# Substitutions in a nanobody directed at a TusA family sulfurtransferase

A cysteine, the only one in its chain, lay in a loop at the binding site of the target, a TusA family sulfurtransferase from Natrialbaceae. Beside it were a proline, a largely hydrophobic helical surface and a second helical surface bearing acidic side chains and a tryptophan. Every structure and binding effect described here was predicted by computation, not measured.

Target sequence: MTDARNPDVTIDSRDASCPGPLIDLIGKVKGLDAGTVVELQPTERNSTTDVPEWLEEAGYDLVDIEERNEYWSIYLEVN

Starting nanobody (VHH): DVQLQASGGGSVQAGGSLRLSCVASQNIEDLDAMGWYRQVPGSQRERVALIIGSRIHYAGSVEGRFTISRDNAKNSIYLQMNNLKPEDSAVYYCRAYGDGDYWGQGTQVTVSS

In silico complex, binder last:
């Protein structure tokens, strides 16, 4: 298991408006092995609600959410 | 693989309505997301409406005029387009995310003033 602060994959969605970051995530996770830790980087606060809700519905594990200076880092694990 | 069949396009006068349908070849409850995109010749496809899990998202240009819906029993999604404008003229595409990223054939919508 990879440290949440050292993700295996980073998805930069900082230029995308909602729901773009969630779409980027959905498109990426299908190709990833179980146990992979993914960092998603949205700029809109709505993603900090929308993404965790989708993760729970889809059965992925939310690891952490960290607020950065100009974006959020949302960490999840592929199961 | 998921097969998607879009239908319901046509020609209407400005202010009119159309309803698009998209039928999937598998149980749409198993898909992560489904929705509609549109494309005017020479431009990139633009997102119109999406259902992602329990959430629905619309492009700002269609919000309040278009409604996306899902009928799980018919493995279908729909796009009800009201108060159509000439700028809504485009080829409309159904899209799905499942075990991959899938697109249907386009259906032409033409709105004349």
């Amino acid at each position: 298991m990879t440290d949440a602060r050292n993700p295996d994959v980073t998805i930069d969605s900082r230029d995308a408006s909602c729901p773009g970051p969630l779409i980027d995530l959905i498109g990426k996770v299908k190709g990833l092995d179980a146990g992979t830790v993914v960092e998603l980087q949205p700029t809109e606060r709505n993603s900090t609600t929308d993404v965790p809700e989708w993760l729970e519905e889809a059965g992925y594990d939310l690891v952490d959410i960290e607020e950065r200076n100009e974006y959020w880092s949302i960490y999840l694990e592929v199961n | 693989d998921v097969q998607l069949q879009a239908s319901g396009g046509g020609s209407v006068q400005a202010g009119g309505s159309l309803r698009l349908s998209c039928v999937a070849s598998q149980n749409i409850e198993d898909l992560d997301a489904m929705g509609w995109y549109r494309q005017v010749p020479g431009s990139q496809r633009e997102r119109v409406a999406l259902i992602i899990g329990s959430r629905i998202h619309y492009a700002g240009s269609v919000e309040g005029r278009f409604t996306i819906s899902r009928d799980n029993a018919k493995n279908s999604i729909y796009l009800q387009m009201n108060n159509l404008k000439p700028e809504d003229s485009a080829v409309y595409y159904c899209r799905a995310y499942g075990d991959g990223d899938y697109w249907g054939q386009g259906t032409q919508v033409t709105v004349s003033s």

Residues are numbered sequentially along each chain, not by an antibody scheme.

At the start, the binder's CDR2 loop placed Leu50 against target Ile23, Ile52 against target Pro19 and Leu22, and His57 against the same proline. Its Ser54 hydrogen-bonded to target Glu57, and its Arg55 formed salt bridges with target Asp50 and Glu53. Elsewhere, CDR1 Asp32 paired with target Lys30, framework Arg47 touched target Ile23, and CDR3 Tyr97 lay across target Ile23, Ile26 and Gly27. This was the first working design, replaced only when a mutant ranked higher.

## His57→Arg + Tyr97→Arg

When the binder carried His57→Arg + Tyr97→Arg, its predicted affinity fell sharply. The original rings had rested on target Pro19 and the helix around Ile23, whereas the mutant could not be placed reliably. Charged side chains may have suited those nonpolar surfaces poorly, although neither substitution was tested alone.

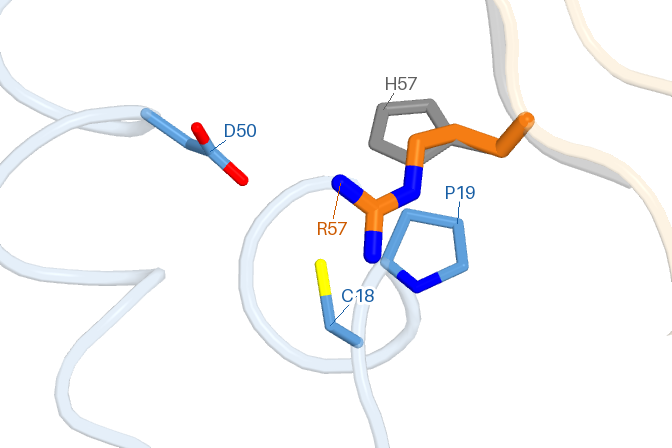
His57→Arg laid onto the earlier pose, with the old side chain gray, the new one orange, and target Cys18, Pro19 and Asp50 blue. These views use one predicted model apiece and draw its polar contacts as dashes; the text goes by what most predictions agree on, which may be fewer bonds.

## His57→Tyr

Against the working design, the His57→Tyr mutant won on predicted affinity. Tyrosine kept the contact with target Pro19, reached Cys18 and Asp50, and hydrogen-bonded to the aspartate. Its longer, hydroxyl-tipped side chain apparently bridged the loop and the acidic helix, outweighing binder Tyr97's loss of contact with target Ile26 and Gly27. The substitution was carried forward.

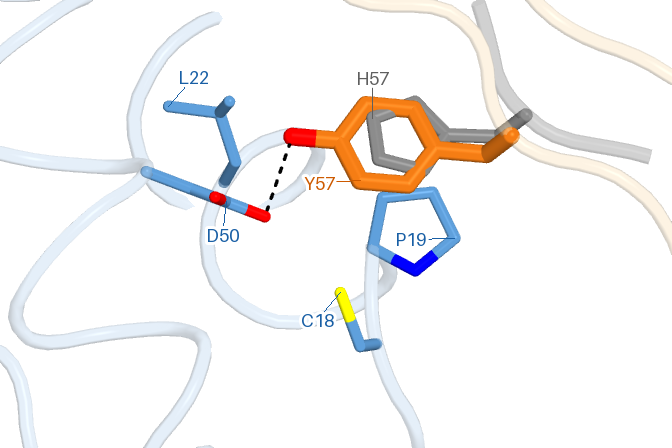
His57→Tyr beside target Cys18, Pro19, Leu22 and Asp50.

## Ser54→Gly + Tyr57→Ile

The binder with Ser54→Gly + Tyr57→Ile was predicted to underperform the working design. Position 54 lost its hydrogen bonds to target Glu57, and the nanobody sat differently, with Ile57 against target Asp50, Glu53 and Trp54 and no longer on the cysteine loop. The cost could not be divided between the substitutions.

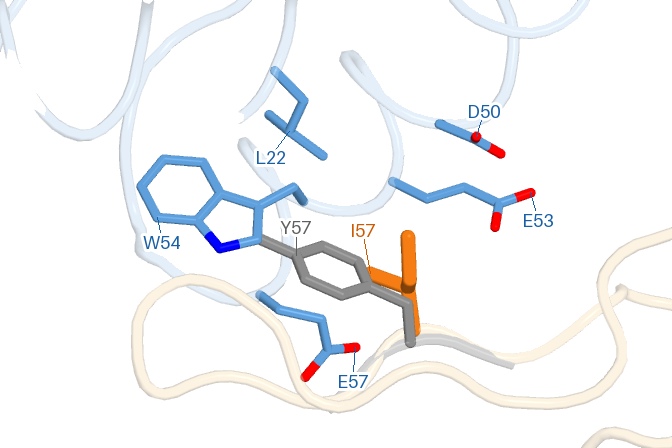
Tyr57→Ile, with the old binder laid onto the new pose, near target Leu22, Asp50, Glu53, Trp54 and Glu57.

## Arg55→Tyr + Tyr97→Ile

The model indicated that Arg55→Tyr + Tyr97→Ile greatly weakened the interface. Position 55 exchanged its salt bridges to target Asp50 and Glu53 for contact with Pro19, while position 97 shifted from target Ile23 to Ile26. Binder Tyr57 also lost hold of target Asp50. Removing a positive charge from beside the acidic helix plausibly contributed.

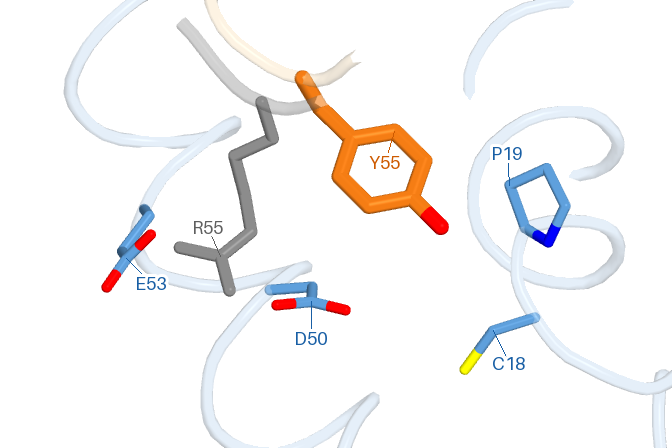
Arg55→Tyr beside target Cys18, Pro19, Asp50 and Glu53.

## Asp99→Glu

For the Asp99→Glu mutant, predicted binding persisted essentially unchanged. Neither acid at this CDR3 position made lasting contact with the target, so the extra methylene apparently had little to act on. The working design kept aspartate.

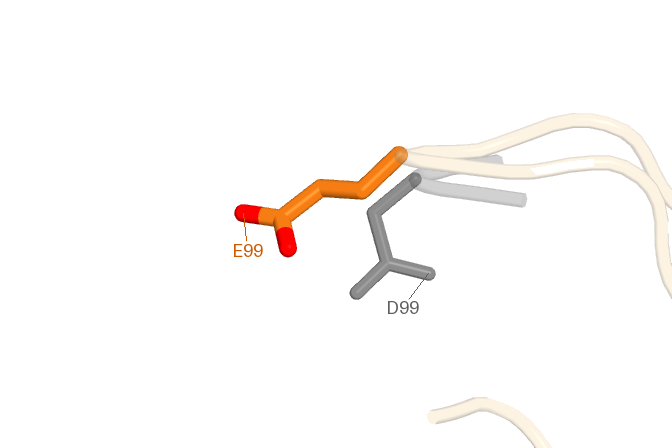
Asp99→Glu, with no target residue near enough to draw.

## Leu50→Arg + Ile52→Arg

With Leu50→Arg + Ile52→Arg in the binder, computed affinity dropped steeply. Binder Leu50 had touched target Ile23, and binder Ile52 had nestled against target Pro19, Leu22 and Trp54. No dependable arrangement emerged for the mutant, perhaps because burying charges on a hydrophobic patch strips them of water without supplying partners.

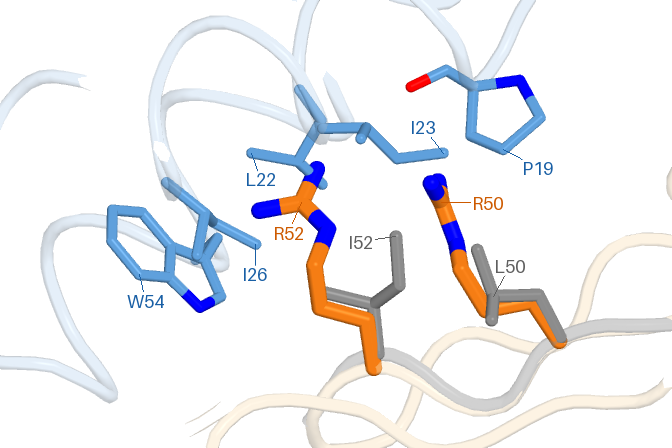
Leu50→Arg + Ile52→Arg laid onto the earlier pose, near target Pro19, Leu22, Ile23, Ile26 and Trp54.

## Leu50→Tyr + Ile52→Met

Against the working design, Leu50→Tyr + Ile52→Met lost heavily on predicted affinity. The same hydrophobic contacts gave way to another uncertain placement. Since both new residues were uncharged, the result suggested that size and shape also mattered here.

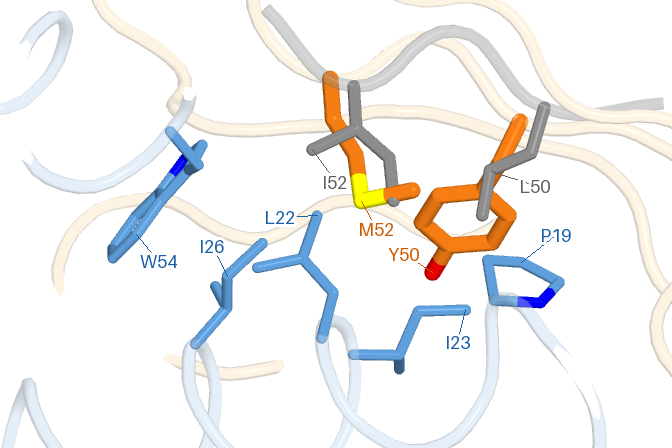
Leu50→Tyr + Ile52→Met near target Pro19, Leu22, Ile23, Ile26 and Trp54.

## Ser54→Arg + Tyr97→Leu

The binder with Ser54→Arg + Tyr97→Leu was predicted to outbind the working design. Arg54 retained the backbone hydrogen bond to target Glu57 and added salt bridges to Glu53 and Glu57, while binder Arg55 settled against that same Glu53. Leu97 met target Ile26, whereas tyrosine had met Ile23. Better charge pairing, better aliphatic fit or both could have been responsible, and both substitutions were kept.

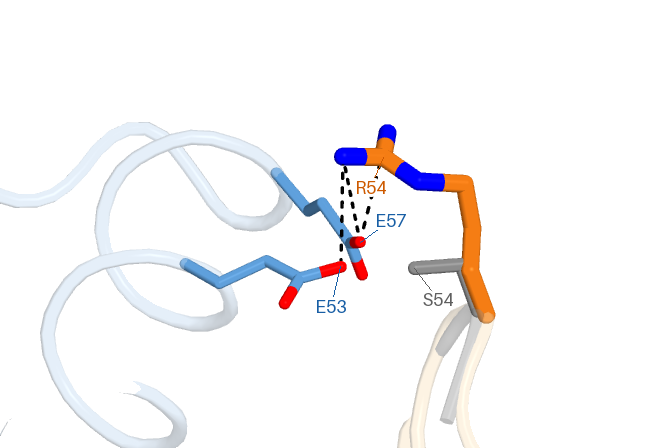
Ser54→Arg beside target Glu53 and Glu57.

## Tyr57→Val

In the model, Tyr57→Val weakened the interface severely. Valine still touched target Pro19 but lost Cys18 and Asp50, including the hydrogen bond, and binder Arg54 lost its salt bridge to target Glu53. A short, branched side chain seemed unable to span loop and helix.

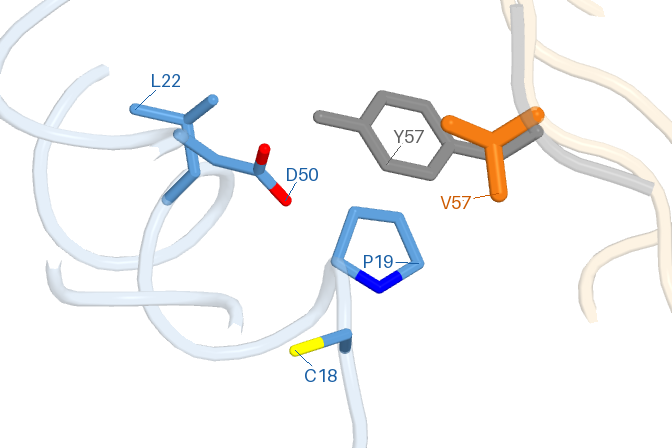
Tyr57→Val beside target Cys18, Pro19, Leu22 and Asp50.

## Arg54→Ile + Arg95→Ile

For the Arg54→Ile + Arg95→Ile mutant, binding was expected to deteriorate. Ile54 rested on target Glu57 without the former salt bridges or hydrogen bond. In CDR3, position 95 lost a glancing contact with target Ile23, and Leu97 parted from target Ile26. Either the polar or the nonpolar losses could have mattered.

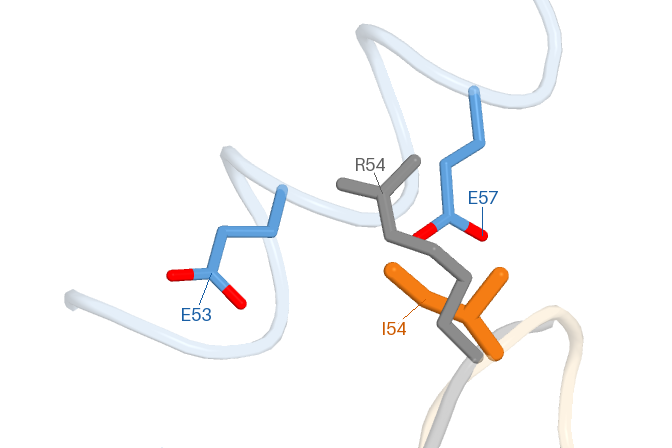
Arg54→Ile beside target Glu53 and Glu57.

## Leu97→Gly

When the binder carried Leu97→Gly, its predicted affinity fell a long way. Leucine had leaned on target Ile26, whereas glycine made no lasting contact. Hydrophobic packing there therefore appeared important, although glycine might also have loosened CDR3.

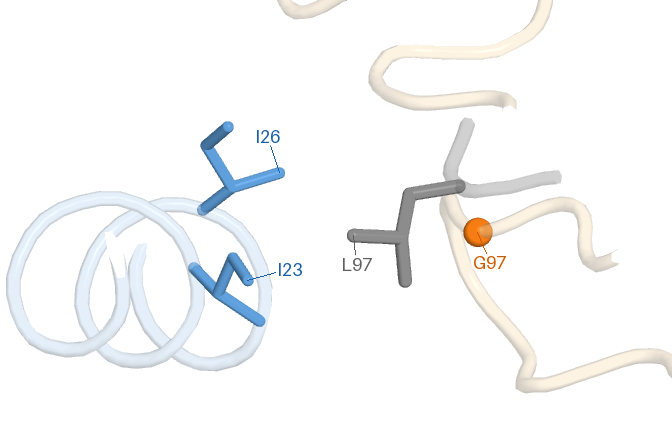
Leu97→Gly beside target Ile23 and Ile26.

## Ile52→Val + Leu97→Tyr

Compared with the working design, Ile52→Val + Leu97→Tyr lost on computed affinity. The shorter valine kept target Leu22 but gave up Pro19, while tyrosine covered target Ile23 and Ile26. Binder Arg47 left target Ile23, and target Glu53 lost its salt bridge with binder Arg54 and its packing with binder Arg55. The ring's broader coverage apparently did not offset these losses.

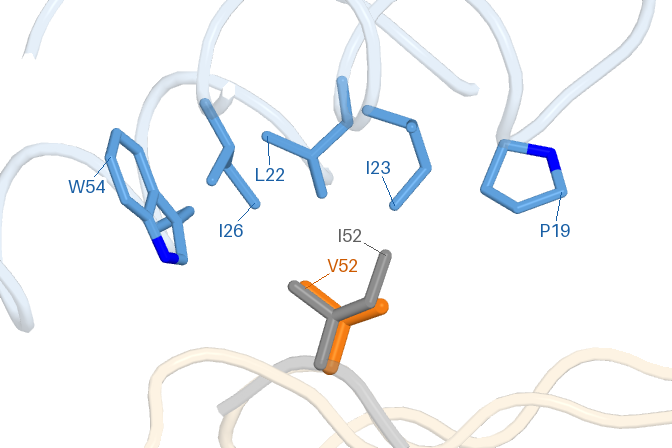
Ile52→Val near target Pro19, Leu22, Ile23, Ile26 and Trp54.

## Ala33→Leu + Asp99→Glu

The binder with Ala33→Leu + Asp99→Glu outbound the working design in the prediction. In CDR1, leucine reached target Ile23 where alanine had made no stable contact, and in CDR3, Glu99 grazed target Lys30. Binder Arg47 left target Ile23, and binder Arg54 lost its salt bridge to target Glu53. Because Asp99→Glu alone had been neutral in an earlier background, the new hydrophobic contact seemed the likelier cause, though it was not isolated. Both substitutions were carried forward.

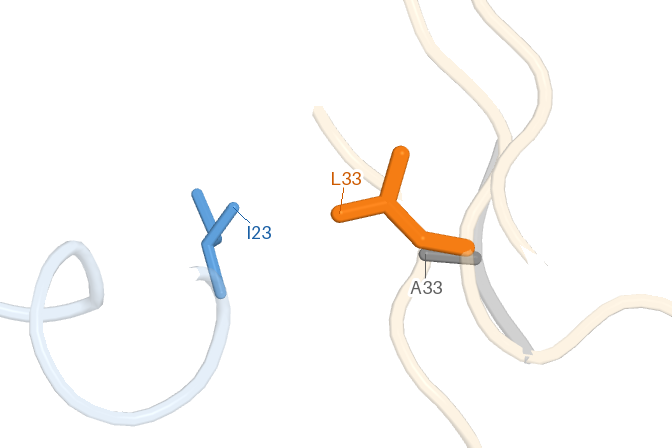
Ala33→Leu beside target Ile23.

## Arg55→Lys

According to the model, Arg55→Lys left the interface about as strong as before. Lysine gave up arginine's packing against target Asp50 and Glu53 but preserved the salt bridges, suggesting that positive charge was the main requirement. The working design retained arginine.

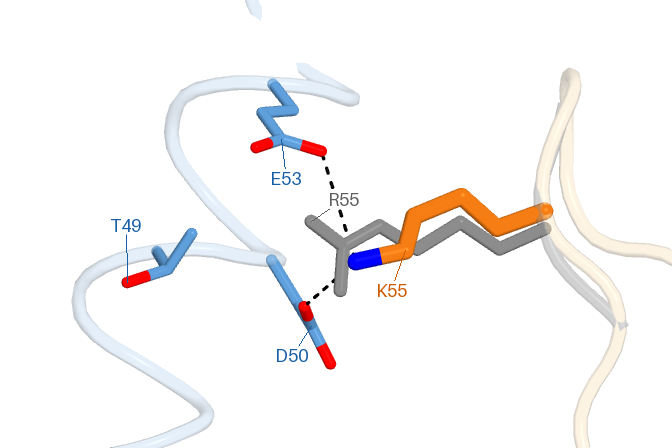
Arg55→Lys beside target Thr49, Asp50 and Glu53.

## Arg55→Lys + Ile56→Leu

For Arg55→Lys + Ile56→Leu, predicted binding remained much the same. Lysine again paired with target Asp50 and Glu53, while neither isomer at neighbouring CDR2 position 56 engaged the target. The pair was not adopted.

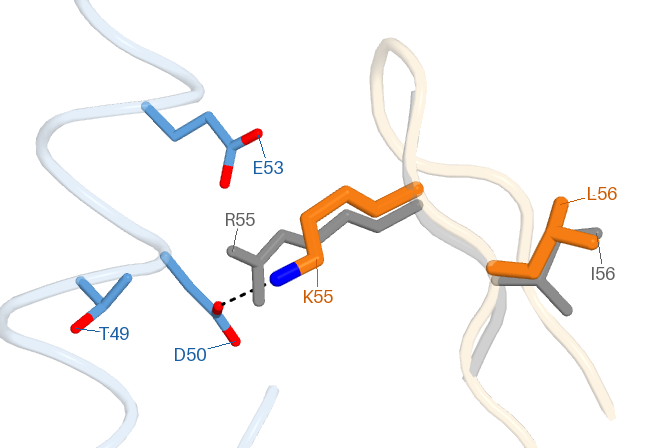
Arg55→Lys + Ile56→Leu near target Thr49, Asp50 and Glu53.

## Leu50→Tyr

Once the binder carried Leu50→Tyr, its computed affinity fell sharply. Leucine had only brushed target Pro19 and Ile23, and tyrosine packed against both, so the contacts did not explain the loss. The ring may have been too bulky for the space.

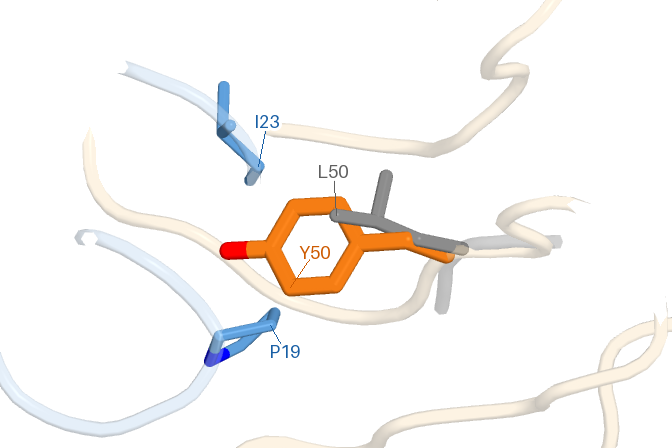
Leu50→Tyr beside target Pro19 and Ile23.

## Asp30→Gln

Against the working design, the Asp30→Gln mutant roughly tied on predicted affinity. This CDR1 position made no persistent target contact before or after, which probably made its charge unimportant. Aspartate stayed.

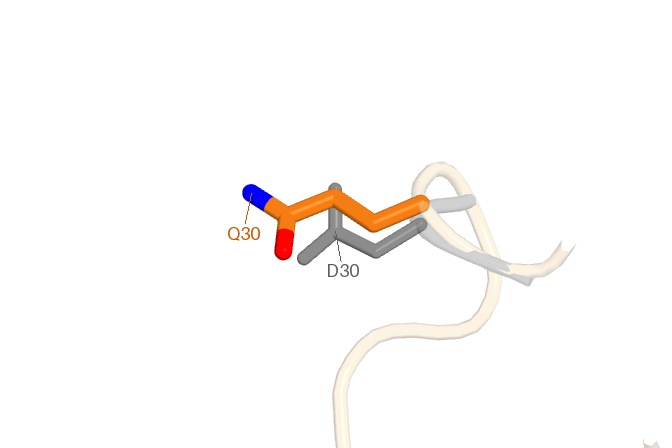
Asp30→Gln, with no target residue near enough to draw.

## Tyr57→Thr + Leu97→Ile

The binder with Tyr57→Thr + Leu97→Ile was predicted to fall far short of the working design. Threonine merely skimmed target Pro19 and lost Cys18 and Asp50, while binder Arg55 stopped packing against target Glu53. Ile97 still met target Ile26, so the contacts pointed toward position 57 without excluding a cost at 97.

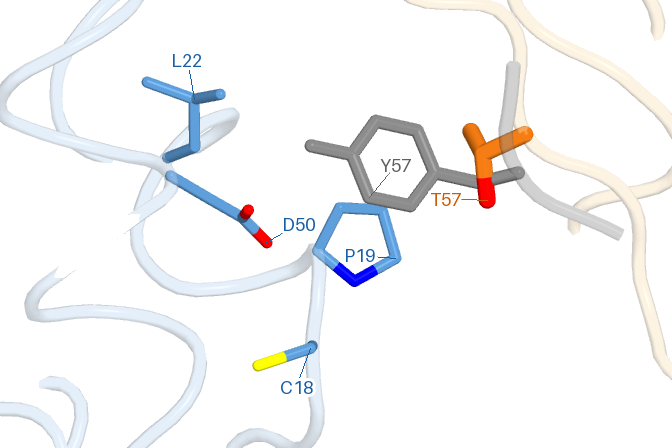
Tyr57→Thr beside target Cys18, Pro19, Leu22 and Asp50.

## Tyr57→Asn

The model indicated that Tyr57→Asn weakened the interface. Asparagine touched only target Pro19. Binder Arg47 gained contact with that proline, but binder Arg55 lost its packing against target Asp50. Polarity without tyrosine's reach was apparently insufficient, and tyrosine remained.

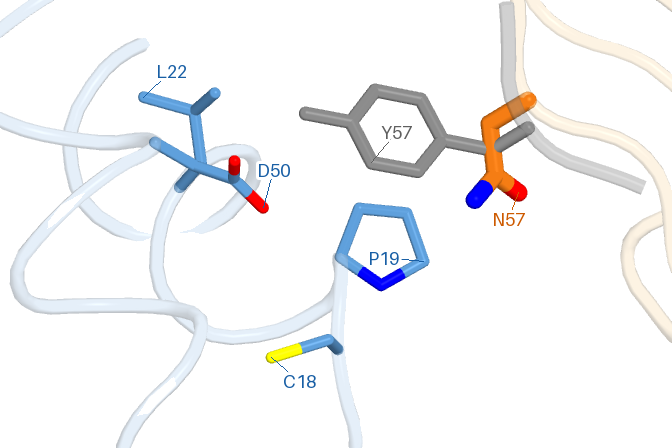
Tyr57→Asn beside target Cys18, Pro19, Leu22 and Asp50.

## Ala33→Leu + Ser54→Arg + His57→Tyr + Tyr97→Leu + Asp99→Glu

The best design combined these five substitutions. It was predicted to bind far better than the starting nanobody, and its interface was modelled with confidence.

Final sequence: DVQLQASGGGSVQAGGSLRLSCVASQNIEDLDLMGWYRQVPGSQRERVALIIGRRIYYAGSVEGRFTISRDNAKNSIYLQMNNLKPEDSAVYYCRALGEGDYWGQGTQVTVSS

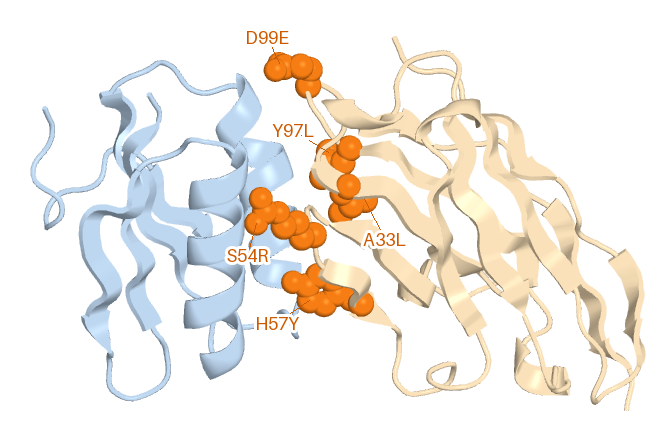
The whole final complex, with the target pale blue, the binder pale orange and the side chains that differ from the start as orange spheres.

## What the predictions favored

At the target's cysteine loop, the predictions favored tyrosine at binder position 57, covering target Cys18 and Pro19 while hydrogen-bonding to Asp50. Histidine, valine and asparagine each did worse in direct comparisons.

Opposite the acidic helix, they favored positive charge. Arginine or lysine served at binder position 55, facing target Asp50 and Glu53. Arginine at binder position 54, beside target Glu57, was supported only by paired substitutions.

On the hydrophobic surface, they favored medium-sized aliphatic side chains: binder Leu33 on target Ile23, binder Ile52 on target Pro19 and Leu22, and binder Leu97 on target Ile26, with leucine retained at binder position 50.

Binder Asp32, which paired with target Lys30 and touched Ile26 and Trp54, and binder Arg47, finally hydrogen-bonded to target Ser17, completed the interface but were never varied. Binder positions 30, 56 and 99 tolerated the modest changes tried.

The predictions argued against shortening binder Tyr57, removing the Leu97 side chain or putting a bulky ring at position 50. Paired substitutions also suggested avoiding the loss of positive charge beside the acidic helix, and the introduction of arginine where the binder met nonpolar surface.